The target is a RelE/ParE family toxin, or a domain of one, from a type II toxin-antitoxin system of Candidatus Shapirobacteria.

Target sequence: MPKWEVVYFQSARGEKFVKSFIDEQSLKAKGKYVGMIGFLSEYGPFLTERYTKKIRHDLYEIRITGREQLRVPYTVRGNKIILLHAFKKKTQKVPPKEIQVALSRLMTLNAH

Starting minibinder, 72 residues: DPDEAMGRLLAAALRYGSERARRAAETKLRAVVADPDDMDESDRRIVEYFARAYRAQGGNPDAKIESLRRSR

Folding the sequences together gives this model.
Amino acid sequence: MPKWEVVYFQSARGEKFVKSFIDEQSLKAKGKYVGMIGFLSEYGPFLTERYTKKIRHDLYEIRITGREQLRVPYTVRGNKIILLHAFKKKTQKVPPKEIQVALSRLMTLNAH
Amino acid sequence: DPDEAMGRLLAAALRYGSERARRAAETKLRAVVADPDDMDESDRRIVEYFARAYRAQGGNPDAKIESLRRSR
């Protein structure tokens, strides 16, 4: 059993937005993602800032490097790492709307 | 440098990691090296740092990469 359980945020209707996004990515991007999730599950959600980044209180993101860079905002609850959002970083700056989506989902978790 | 950090982590996980750490490292490294003609600059840096660290730990990075390419 892994030390940390990685789970998807689900909407009220059971939608797993991060899963859907990742399923659409190339085999290469999926492999990099799966490997990174394995590292988080084994070593914990607070690897070096080089792989993860704190964005706000209780909001972090996973960085997946390469030609198309992926970002996966997440939060931590007990031994669970909850994946909130996923997107491609197309410029040097993360668009604020992507962070707002992650924050909105975090607020949904906090309300319940 | 995230690529250097990733290369070192891959090497450490493969040589000294738990079974779960080794599987995660193999999955990541396989994704990076699967198509030698489709490796971007980040992929090449990861492989360079991996190879350096893995060799220093007594491993054979070329043999490991070849093995991962065969085991897709």
């Amino acid at each position: 059993m892994p030390k940390w359980e990685v789970v998807y945020f689900q909407s009220a209707r059971g939608e797993k937005f991060v899963k859907s996004f990742i399923d659409e990515q190339s085999l290469k991007a999926k492999g990099k993602y799966v490997g990174m999730i394995g590292f988080l599950s084994e070593y914990g959600p607070f690897l070096t800032e080089r792989y993860t980044k704190k964005i706000r209180h209780d909001l972090y993101e996973i960085r997946i490097t390469g030609r198309e860079q992926l970002r996966v905002p997440y939060t931590v609850r007990g031994n669970k790492i909850i994946l909130l959002h996923a997107f491609k970083k197309k410029t040097q700056k993360v668009p604020p709307k992507e962070i707002q989506v992650a924050l909105s989902r975090l607020m949904t978790l906090n309300a319940h | 440098d995230p690529d250097e950090a990733m290369g070192r982590l891959l090497a450490a996980a493969l040589r000294y990691g738990s079974e779960r750490a080794r599987r995660a490292a193999e999955t990541k490294l396989r994704a990076v090296v699967a198509d030698p003609d489709d490796m971007d600059e980040s992929d090449r840096r990861i492989v360079e740092y991996f190879a350096r660290a893995y060799r220093a730990q007594g491993g054979n990075p070329d043999a490991k990469i070849e093995s991962l390419r065969r085991s897709r």

The site follows a target helix from Lys28 and Lys32, past Gly35, Gly38 and Phe39, to Glu42 and Tyr43. It also takes in the target's Tyr51 and a loop bearing Thr65 and Arg67. All structures and binding effects here come from computation rather than measurement. Each step makes one or two replacements in the reference, the best design so far, which is initially the starting minibinder.

The Ala24Leu variant's predicted binding falls far short of the reference. Ala24, in the binder's second helix, lies against target Gly38 and Phe39, whereas the leucine variant cannot be placed reliably on the target. A glycine surface lets a neighbouring helix come very close, so there is probably no room for the larger side chain. Ala24 stays.

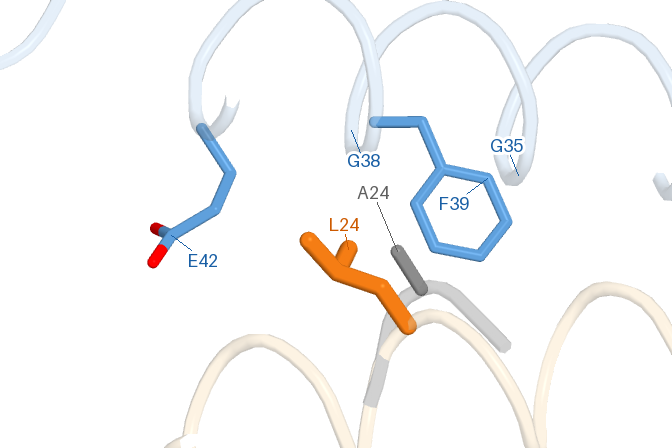
Ala24Leu beside target Gly35, Gly38, Phe39 and Glu42, with the old side chain gray, the new one orange and target residues blue. These views use one predicted model apiece and draw its polar contacts as dashes; the text follows the consensus of the predictions, so the two can differ.

In the Pro2Leu and Met6Ile double variant, modelled recognition of the target is far poorer than in the reference. Both positions belong to the binder's first helix, where Pro2 meets target Thr65 and Met6 rests on target Tyr51, with a backbone hydrogen bond to it. The variant has no dependable bound arrangement, and the loss cannot be assigned to either replacement alone. The pair is dropped.

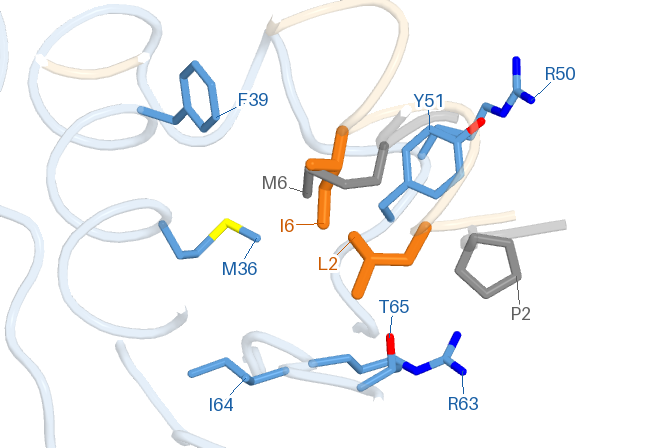
Pro2Leu and Met6Ile, with target residues including Phe39, Tyr51 and Thr65.

Met6His is predicted to render the binder far less potent than the reference. Methionine's packing and backbone hydrogen bond with target Tyr51 give way to glancing contacts with Met36, Tyr51, Arg63 and Thr65, and binder Thr27 leaves target Gly35. A new salt bridge from binder Asp38 to target Lys28 does not compensate. A rigid, polar ring seems a poor substitute for the flexible, nonpolar chain, and Met6 is retained.

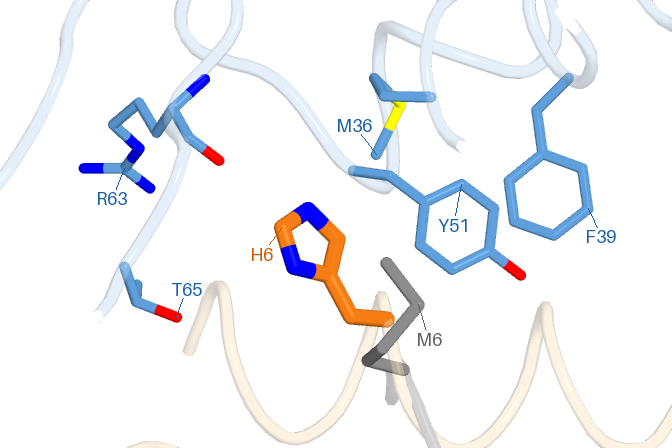
Met6His among target Met36, Phe39, Tyr51, Arg63 and Thr65.

The Asp38Phe variant's computed binding underperforms the reference. From a binder loop, Asp38 makes a salt bridge with target Arg67 and a backbone hydrogen bond to target Lys28. Phenylalanine keeps neither and only grazes that lysine; farther away, binder Arg20 loses its salt bridge with target Glu42. An acid likely suits this positive patch better, and Asp38 remains.

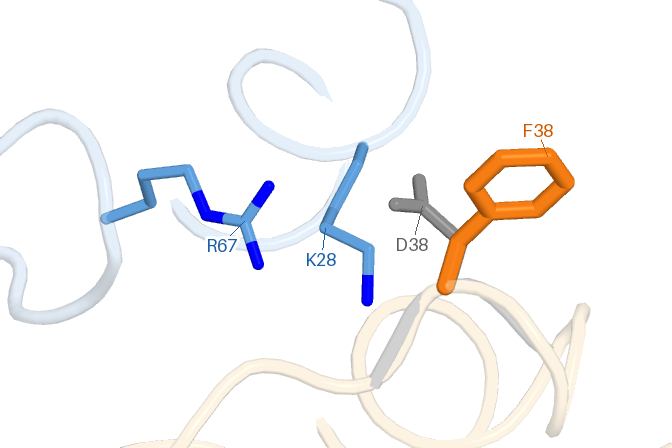
Asp38Phe with target Lys28 and Arg67.

With Ala24Pro, predicted recognition is far poorer than in the reference. Alanine's close fit against target Gly38 and Phe39 is replaced by an uncertain placement of the whole binder. Proline lacks the amide hydrogen needed within a helix and may distort this tightly packed stretch. The replacement is discarded.

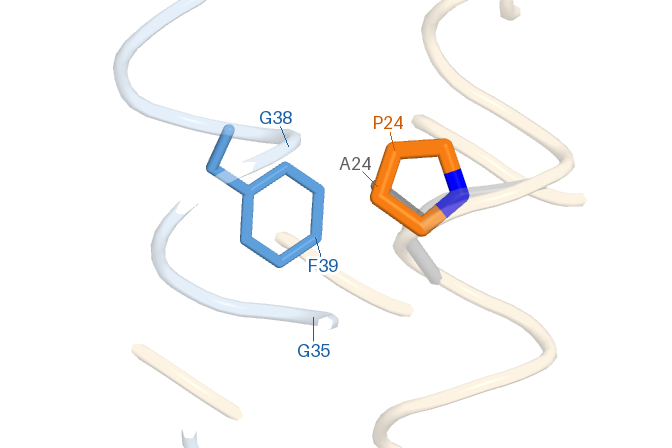
Ala24Pro opposite target Gly35, Gly38 and Phe39.

Met6Phe is expected to leave the binder far less potent than the reference. Methionine sits against target Tyr51, but phenylalanine yields no trustworthy complex to inspect. Taken with histidine, this suggests that position 6 accommodates rings poorly, whether polar or not. The reference stands.

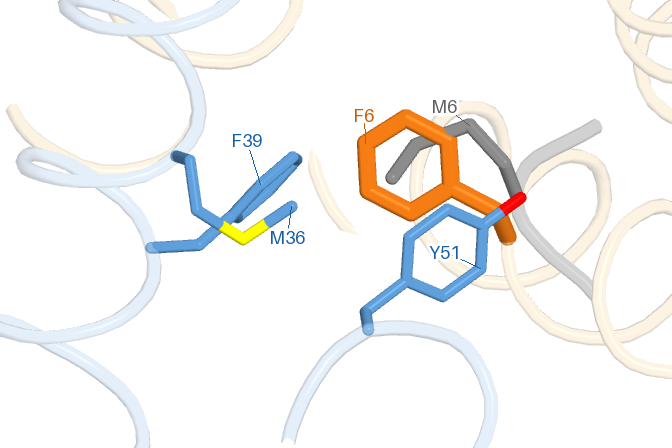
Met6Phe near target Met36, Phe39 and Tyr51.

The Asp38Ile variant's modelled binding trails the reference. Isoleucine just brushes target Lys28, giving up both the backbone hydrogen bond to it and the salt bridge with target Arg67. Two differently shaped hydrophobic residues now fare alike, which points to the missing polar contacts. Asp38 is kept.

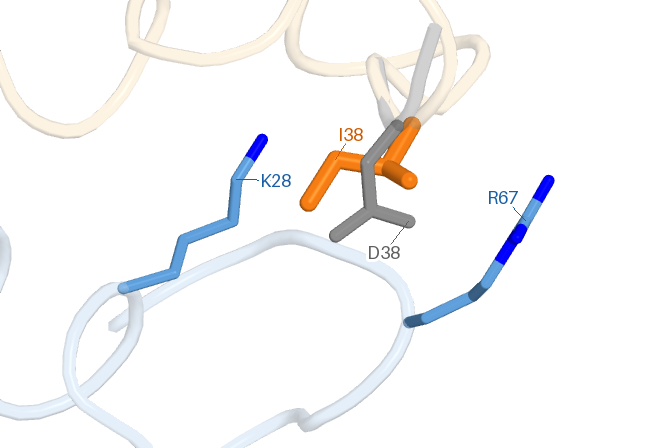
Asp38Ile alongside target Lys28 and Arg67.

In the variant combining Lys28Arg and Ile46Lys, computed recognition is poorer than in the reference. Binder residue 28, in the second helix, still leans on target Lys32, but arginine brings the two positive charges close. Residue 46, in the third helix, hardly reaches target Thr65 in either form, yet binder Pro2, Asp3 and Ser42 all lose their contacts with that threonine. Repulsion and these losses could both contribute, and the step does not separate the replacements. Neither is kept.

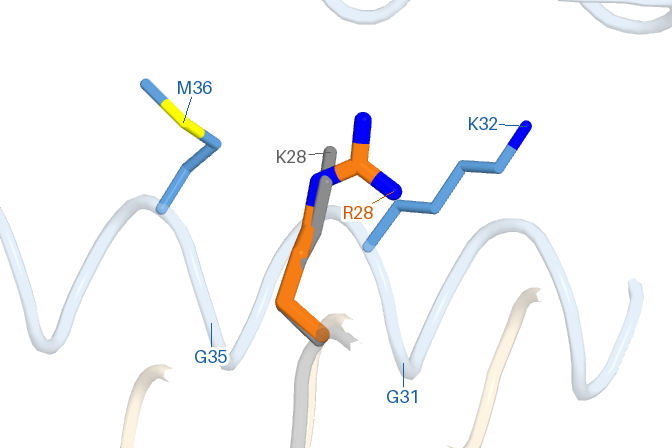
Binder Lys28Arg with target Gly31, Lys32, Gly35 and Met36.

Leu9Ile is predicted to make the binder less potent than the reference. Both isomers reach from the first helix to target Phe39 and Tyr51, so the contacts do not explain the decline. Branching nearer the backbone may fit those rings less well. Leu9 stays.

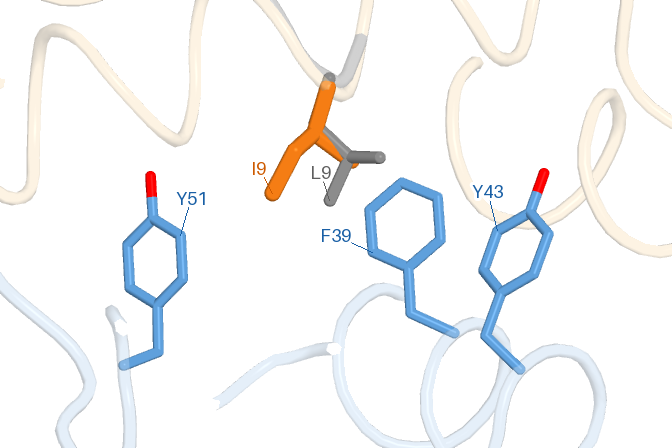
Leu9Ile facing target Phe39, Tyr43 and Tyr51.

The Pro2Leu and Ala25Gly variant outperforms the reference in predicted binding. Where proline meets only target Thr65, leucine also covers Arg50 and Tyr51. In the second helix, glycine gives up most of alanine's contact with target Phe39. Leucine's wider nonpolar reach is a plausible benefit, although removing a methyl group might also ease the fit, and neither is tested alone. Both enter the new reference.

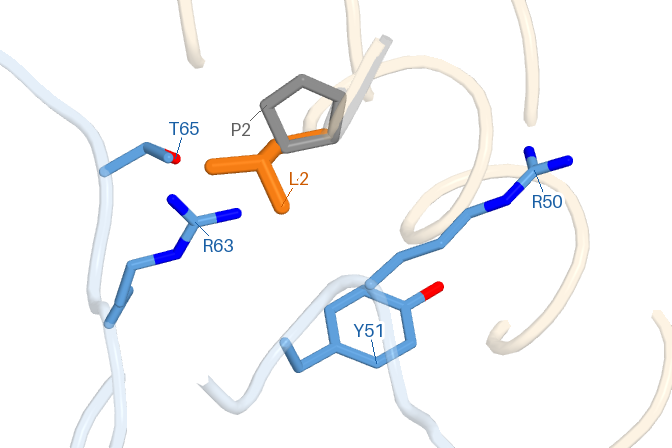
Pro2Leu with target Arg50, Tyr51, Arg63 and Thr65.

In the Leu10Ile variant, modelled recognition improves over the reference. This first-helix position touches target Phe39 before and after, and binder Met6 now reaches the same ring. The altered branching may let neighbouring side chains settle more closely around it. Ile10 is carried forward.

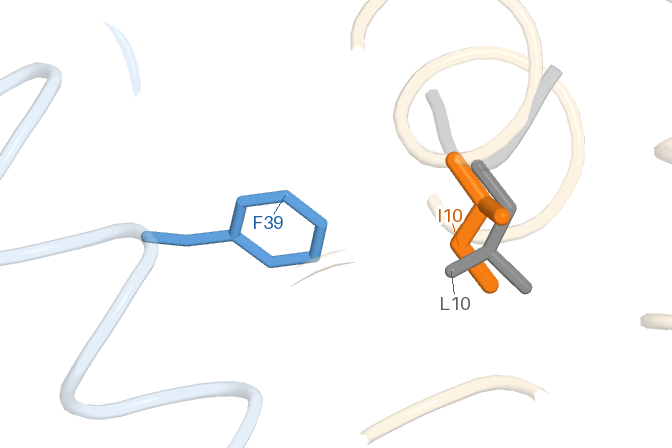
Leu10Ile next to target Phe39.

Asp38Ser together with Ser42Ile is expected to render the binder far less potent than the reference. Asp38 ties the binder's loop to target Lys28 and Arg67, while Ser42, in the third helix, sits against target Thr65 and hydrogen-bonds to it. No reliable complex emerges for the variant. Losing the charge, exchanging a small hydroxyl-bearing side chain for a bulky one, or both could be responsible. The pair is rejected.

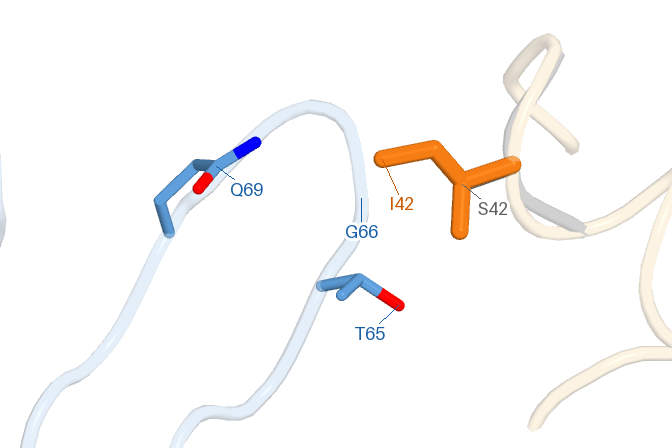
Ser42Ile near target Thr65, Gly66 and Gln69, with the variant overlaid on the reference's pose.

The Ser18Thr variant's computed binding roughly parallels the reference. Either residue hydrogen-bonds from this binder loop to target Glu42, so the extra methyl group appears to add little. Ser18 remains.

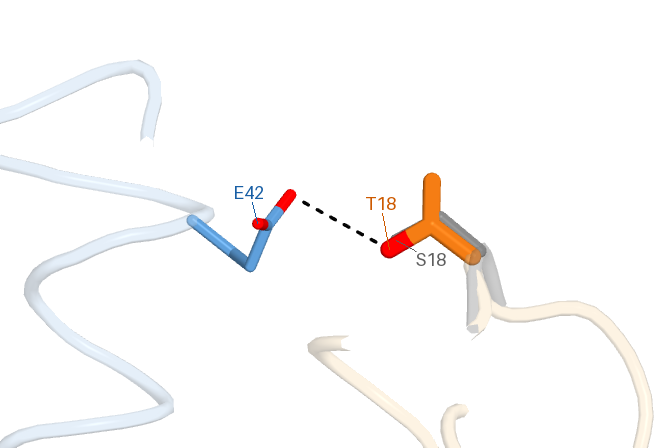
Ser18Thr beside target Glu42.

With Lys28Tyr in the binder, predicted recognition is better than in the reference. Tyrosine preserves the contact with target Lys32 and extends to Gly35, while binder Ala31 shifts from target Lys32 to target Lys28. A neutral ring can cover a glycine surface without placing positive charge beside a lysine, which may explain the gain and is consistent with the decline in the arginine-containing variant. Tyr28 joins the reference.

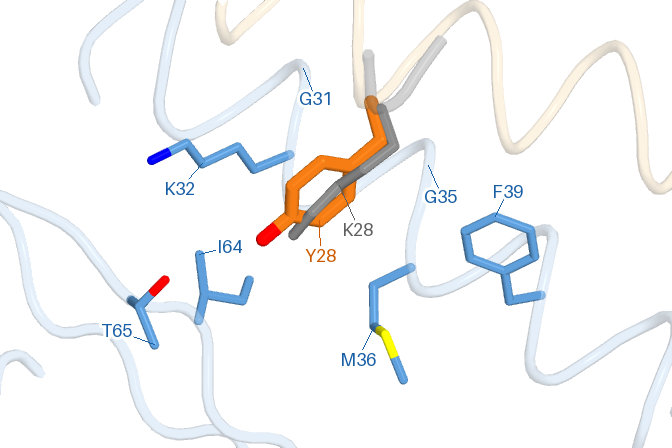
Binder Lys28Tyr with target residues including Lys32, Gly35 and Met36.

Leu2Trp with Ala21Glu is predicted to leave the binder about as potent as the reference. Tryptophan contacts target Tyr51, Arg63 and Thr65, just as leucine now does. Glu21, in the second helix, keeps alanine's contact with target Tyr43, adds a hydrogen bond to it and touches target Glu42. Binder Ala31 also regains target Lys32. However, binder Ser18 and Arg20 lose their polar links to Glu42, and binder Asp3 loses its hydrogen bond to Thr65. Gains and losses may cancel, and neither replacement is adopted.

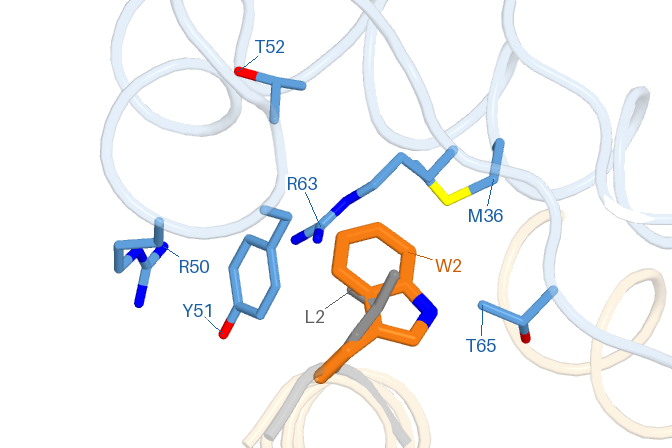
Leu2Trp with target residues including Tyr51, Arg63 and Thr65.

The Met6Ile variant's modelled binding is about level with the reference. Isoleucine maintains the contact with target Tyr51, and both it and binder Tyr28 now touch target Met36, without evident benefit. Met6 stays. Since this variant also carries Leu2, the earlier large loss with that pair apparently depends on the surrounding sequence.

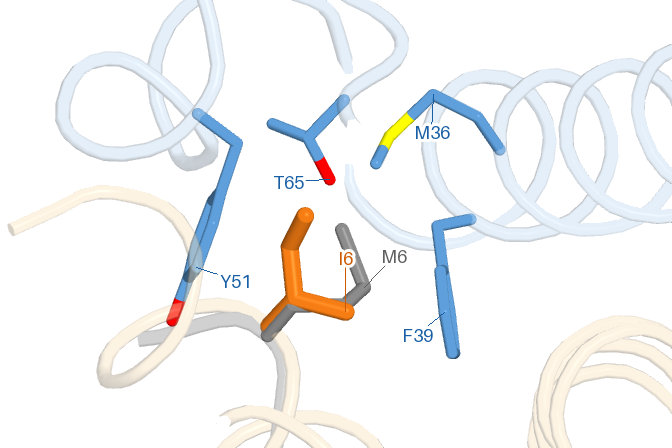
Met6Ile among target Met36, Phe39, Tyr51 and Thr65.

The best design overall carries Pro2Leu, Leu10Ile, Ala25Gly and Lys28Tyr. Its predicted binding is far better than the starting design's, and its interface is modelled with confidence.

Final sequence: DLDEAMGRLIAAALRYGSERARRAGETYLRAVVADPDDMDESDRRIVEYFARAYRAQGGNPDAKIESLRRSR

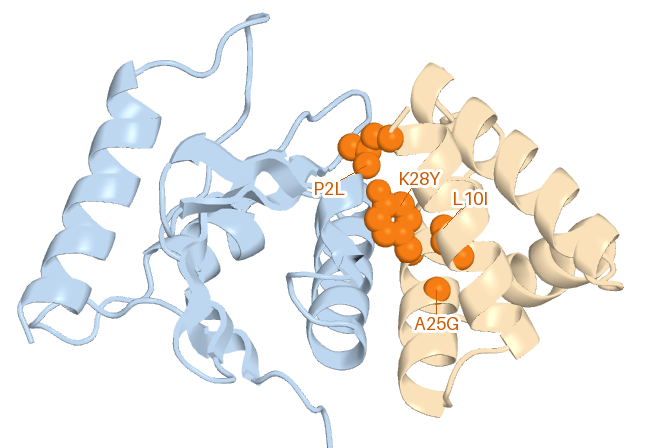
The final complex, with the target pale blue, the binder pale orange and side chains that differ from the start as orange spheres.

The predictions favor a binder that covers target Phe39 and Tyr51 with nonpolar side chains from its first helix. Shape matters: leucine is preferred at 9, isoleucine at 10, and methionine at 6, where isoleucine is tolerated in the final background. Leucine at 2 is favored in combination with glycine at 25. Along the target's glycine-rich helix face, the preference is for a small alanine at binder position 24 and a neutral tyrosine at 28.

Around this core, the favored design keeps polar pairs: binder Asp38 with target Arg67, binder Asp3 and Ser42 with target Thr65, and binder Ser18 and Arg20 with target Glu42. Binder Asp43 also bridges to target Lys28 and Lys32, though no step varies it. The predictions argue against rings at binder position 6, leucine or proline at 24 and hydrophobic residues at 38, and more tentatively against arginine at 28 or a bulky nonpolar residue at 42.